The target, a DUF937 domain-containing protein from Paracoccaceae: MGLLDGILGGIVGAGAARVIEQVLQNNGGVQGLLQNFERNGLGGIAQSWVGNGQNQTVTPEQVQQALGPEALNNLAATTGLDPQALLAQLAQHLPGAVDGMTPGGRMPS

The starting design, an 88-residue minibinder: SMKKEVEKTEKEFLKIEGIFESIEDSISKKSAKLIKKLISNIKKFFKKIYKKLKKGEISDLEKDFKKLQIAFGVLLLILGDEIKKLLQ

The site is largely helical, with hydrophobic target residues such as Ile11, Val19 and Leu86 alongside polar ones such as Gln22, Thr78 and Thr79. The binder meets it mainly through helix 3, while helix 2 covers the target's Thr79 to Leu81. All structures and outcomes here are model predictions, not experimental results. Each mutant is made from, and compared with, the best design so far, called the incumbent.

We begin with L76H in helix 3, where the leucine touches target Ile11, Ala14, Gly15 and Arg18. The predicted binding call is a gain, and the mutant becomes the incumbent. His76 keeps Ile11 and hydrogen-bonds to the backbone of target Ile7. The binder also shifts, bringing its Phe45 against target Thr78 and parting its Glu12 from target Arg18. A side chain with a polar group may suit this spot because target backbone lies within reach.

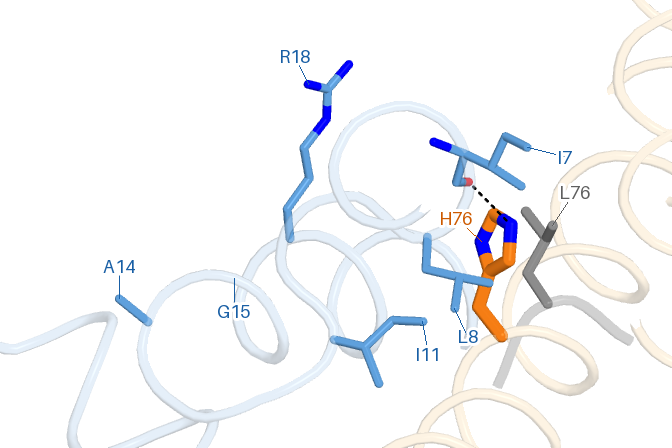
L76H beside target Ile7, Ile11 and Arg18, with the old side chain gray, the new one orange and target residues blue. Here and below, any dashes link polar atoms that lie close in one sampled model; the text counts only contacts that most of the models share.

Next come E12R, K37R and L77I together. Binder Glu12 now has no stable partner, Lys37 touches target Leu81, and Leu77 lies against target Val19, Ile20 and His93. This is probably a far worse binder, by prediction. No reliable bound arrangement emerges, so contacts cannot tell us which replacement is responsible.

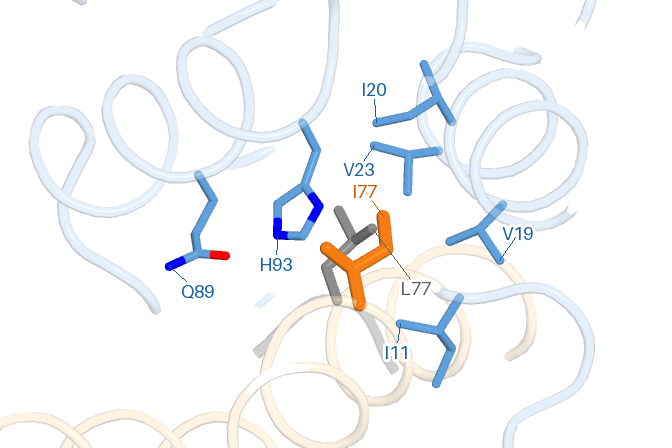
L77I laid onto the earlier pose, near target Val19, Ile20 and His93.

A71Q replaces a helix 3 alanine that only grazes target Thr78 and Thr79. As modeled, it appears to impair binding severely. Gln71 contacts both threonines and bonds to the Thr78 backbone, but the binder moves, and its Leu34 and Lys37 lose target Ala85 and Leu81, respectively. There is probably room here for only a small side chain.

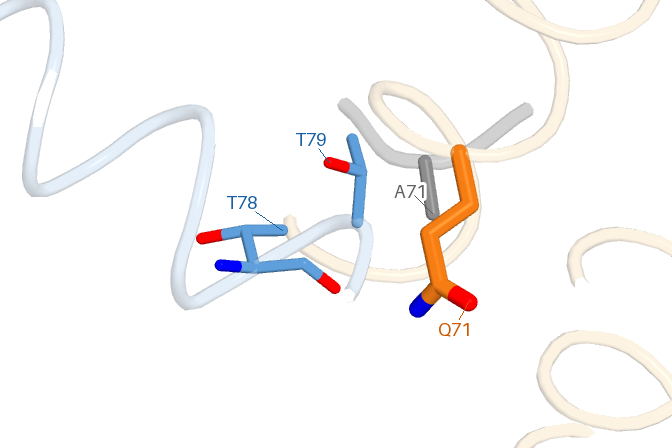
A71Q beside target Thr78 and Thr79.

H76Y exchanges the histidine that touches target Ile11 and bonds to Ile7. The computed call is essentially no change in binding, so His76 stays. Tyr76 rests on target Ile11 and Val19 without the backbone bond, which suggests that another polar ring can serve and that this particular bond is dispensable.

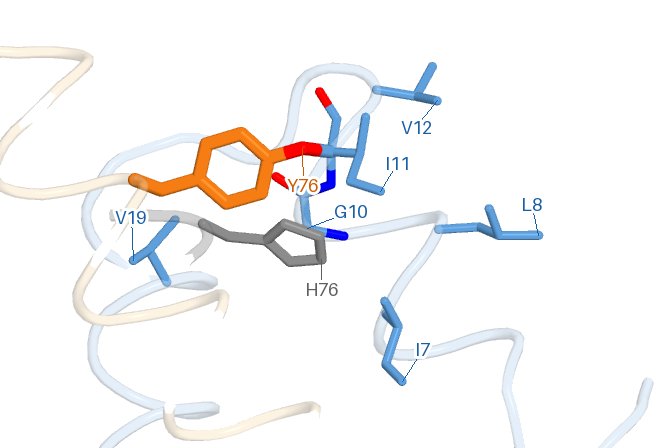
H76Y near target Ile7, Ile11 and Val19.

K66H alters a helix 3 lysine lying against target Gln25. The prediction marks it as a likely worse binder. His66 hydrogen-bonds to target Gln22 instead, the pose shifts, and binder Asn41 and Phae45 lose their hold on target Thr78. The new bond apparently does not repay what is lost.

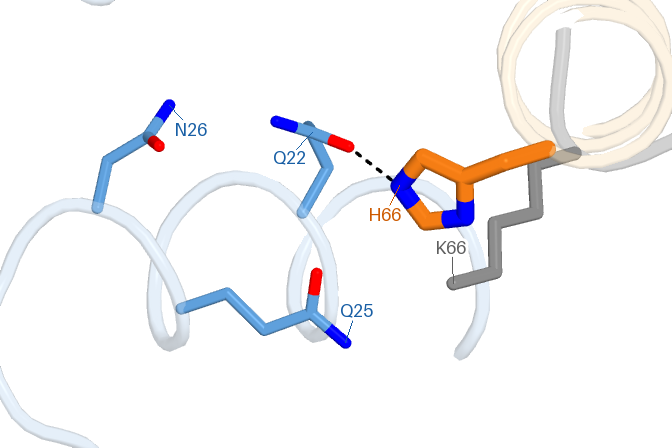
K66H with target Gln22, Gln25 and Asn26.

Now combine L38Y, G73N and I78A. Leu38 in helix 2 touches target Thr79 and Leu81; in helix 3, Gly73 skims target Val19, Gln22 and Val23, and Ile78 meets target Gln89. The modeled combination appears to weaken binding greatly, and no dependable complex is found. Crowding at binder positions 38 or 73, or lost packing at 78, could each contribute.

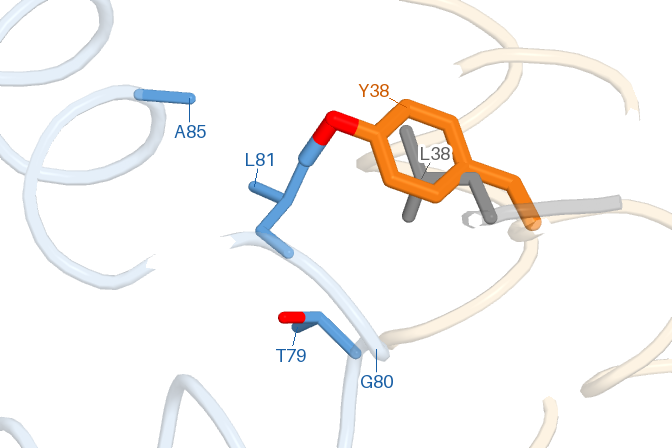
L38Y near target Thr79, Gly80 and Leu81.

S28P changes a binder loop serine with no lasting target contact. The predicted call is a loss of binding. Pro28 also stays off the target, yet the pose moves, and binder Lys66 and Ile70 both leave target Gln25. Local contacts do not explain this; proline's restricted backbone may alter how the helices sit.

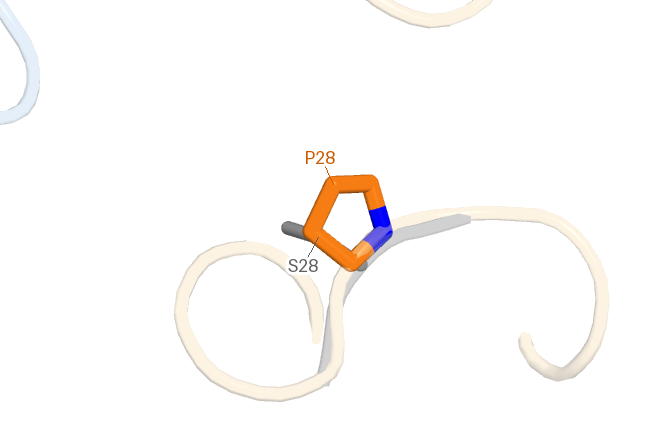
S28P, with the old binder laid onto the new pose and no target residue close enough to draw.

K66L returns to the lysine beside target Gln25. We can label it a probably weaker binder in the model. Leu66 contacts target Arg18, and the binder shifts, again separating its Asn41 and Phe45 from target Thr78. Since histidine does much the same, lysine's long, charged side chain may help maintain the pose.

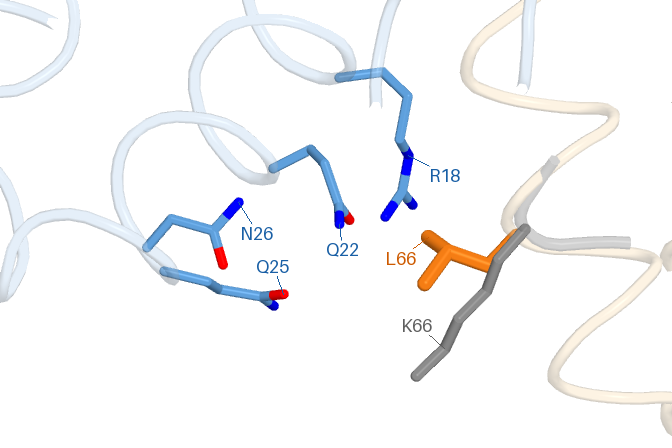
K66L with target Arg18, Gln22 and Gln25.

Consider E12H, K66H and Q69M together. Binder Glu12 has no regular contact, Lys66 touches target Gln25, and Gln69 hydrogen-bonds with target Gln22 and Gln25. When modeled, the set appears to impair binding. His12 and Met69 find no consistent partner, and His66 only brushes the two glutamines. Losing the Gln69 bonds is a plausible cost, but K66H is already unfavorable alone.

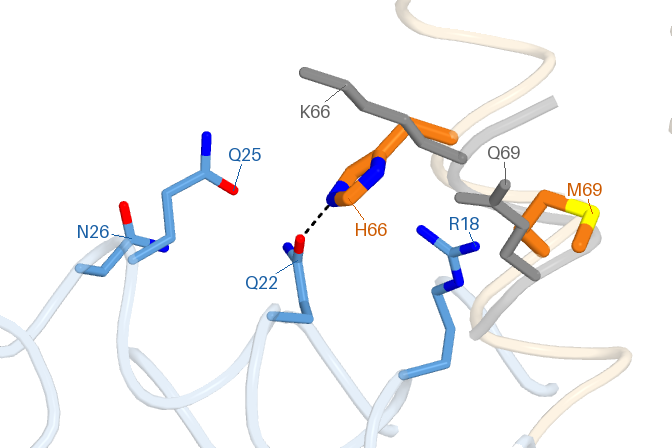
K66H and Q69M near target Gln22, Gln25 and Asn26.

V74F enlarges a helix 3 valine seated on target Val23, Thr79 and Leu86. The computed binding call is a gain, making this the incumbent. Phe74 keeps those partners and reaches target Leu75, Gln89 and Leu90 as well. The ring probably fills a mostly hydrophobic pocket that valine leaves partly empty.

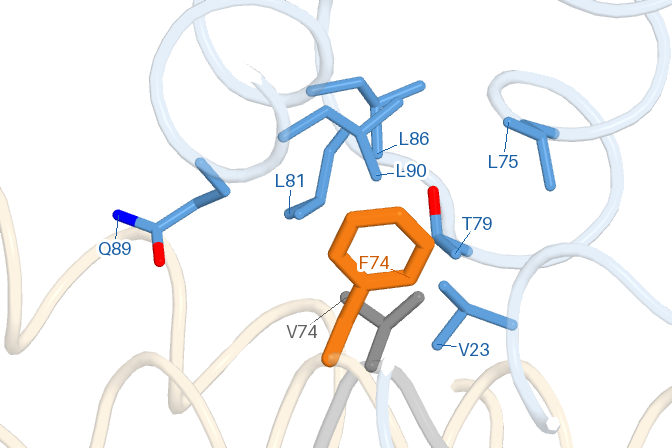
V74F among target Val23, Leu75, Thr79, Leu86 and Leu90.

F74L puts leucine in place of that ring, which spans from target Val23 to Leu90. Expect a much worse binder, says the prediction. Leu74 retains only target Val23 and Thr79. Hydrophobicity alone seems insufficient, and the pocket likely rewards phenylalanine's size and flat shape.

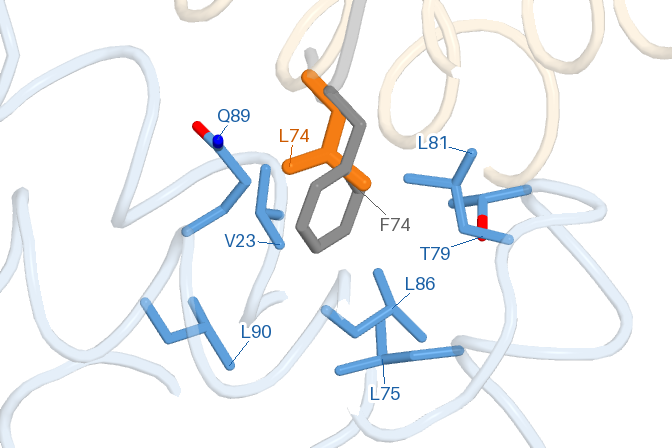
F74L among target Val23, Leu75, Thr79 and Leu86.

Take K37R, N41M and H76Q together. Binder Lys37 touches target Leu81, Asn41 bonds to the backbone of target Thr78 and Thr79, and His76 now rests on target Gly10, Ile11 and Val19. Modeled binding appears largely unaffected, and the incumbent stands. Arg37 keeps Leu81, Met41 gives up the backbone bonds, and Gln76 bonds to target Arg18 and the Gly15 backbone. Gains and losses may cancel, though we cannot separate them.

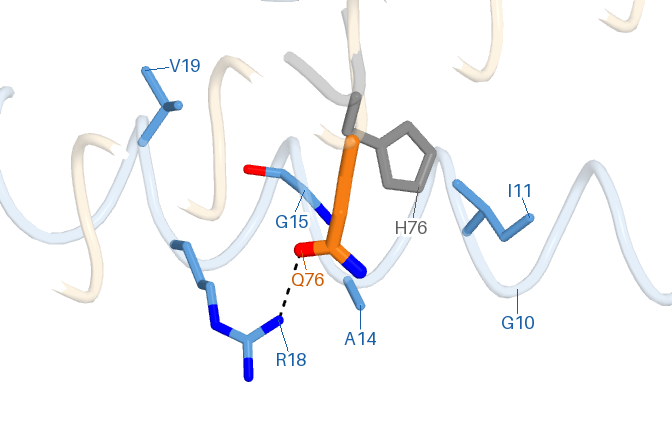
H76Q near target Ile11, Ala14, Gly15 and Arg18.

F74K substitutes lysine for the ring lying among target Val23, Leu75, Leu86 and Leu90. The predicted call is a large loss of binding, with no trustworthy placement on the target. Burying a charge among these nonpolar side chains is presumably costly, on top of losing the ring's packing.

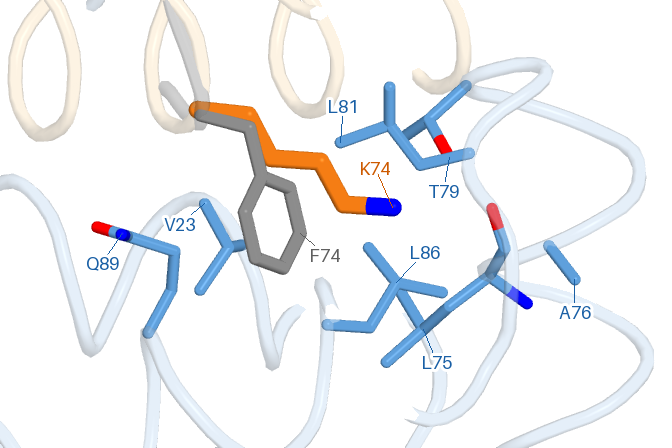
F74K laid onto the earlier pose, near target Val23, Leu75 and Leu86.

K67E reverses the charge of a helix 3 residue touching target Thr78. Its computed label is a probably neutral change, and it is not kept. Glu67 touches the same threonine, so the contact seems to depend little on the sign of the charge.

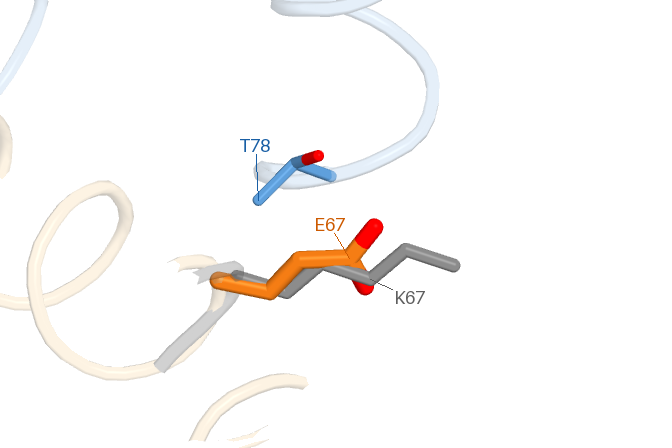
K67E beside target Thr78.

E5H replaces a helix 1 glutamate that touches target Leu4 in the incumbent. In the model it appears to leave binding about the same, and Glu5 stays. His5 makes no persistent contact, suggesting that this interaction contributes little.

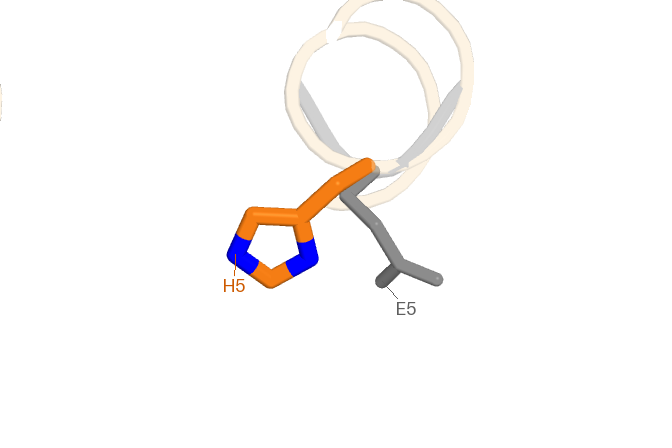
E5H, with the old binder laid onto the new pose and no target residue near enough to show.

L34A trims a helix 2 leucine resting on target Leu81 and Ala85. The predicted binding call is no real change, so Leu34 remains. Ala34 scarcely reaches Leu81, while binder Glu12 picks up target Leu4. The leucine's packing is probably peripheral.

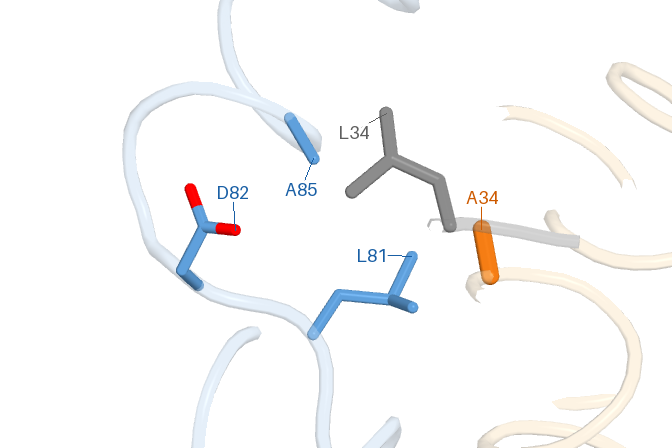
L34A near target Leu81, Asp82 and Ala85.

Now consider K37R, F45H and I78F. Binder Lys37 touches target Leu81, Phe45 target Thr78, and Ile78 target Gln89. The prediction reads as a probably better binder, and all three are carried forward. Arg37 and His45 hydrogen-bond to the backbones of target Gly80 and Thr78, respectively, while Phe78 spreads across target Leu81, Ala85 and Gln89. Both the bonds and the broader packing may help, but no replacement can be credited alone.

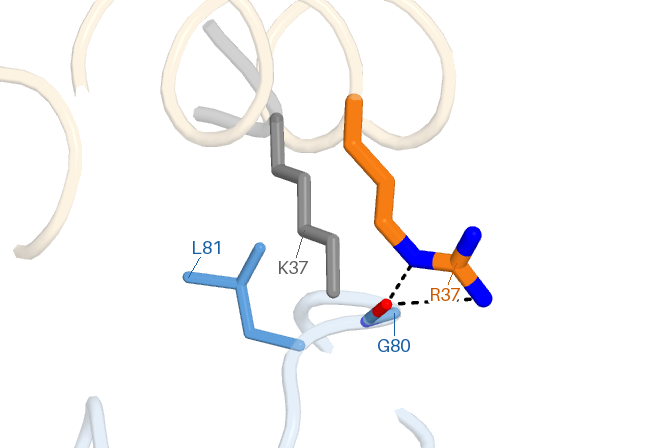
K37R beside target Gly80 and Leu81.

The best design overall carries K37R, F45H, V74F, L76H and I78F, and is predicted to bind far better than the start: SMKKEVEKTEKEFLKIEGIFESIEDSISKKSAKLIKRLISNIKKHFKKIYKKLKKGEISDLEKDFKKLQIAFGFLHLFLGDEIKKLLQ

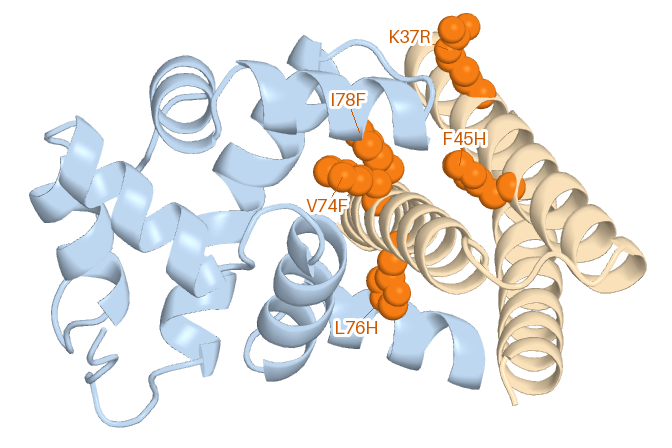
The final complex, with the target pale blue, the binder pale orange and side chains that differ from the start as orange spheres.

What does this target want? The predictions favor an interface carried by binder helix 3, most clearly through a large aromatic side chain at position 74, set among target Val23, Leu75, Leu86 and Leu90. Binder Ile70, Leu77 and Phe78 extend that packing, though none is tested alone. At binder position 76, a side chain that combines packing with a polar group, such as histidine or tyrosine, is preferred to leucine. Binder Lys66 and, less certainly, Gln69 suit the polar patch around target Gln22 and Gln25.

On helix 2, the favored design offers hydrogen-bonding side chains at 37 and 45 to the target backbone, although the evidence comes from a combined mutant. Binder positions 5, 34 and 67 tolerate the replacements tried. The predictions argue against leucine or lysine at 74, added bulk at 71, histidine or leucine at 66, and proline in the loop at 28.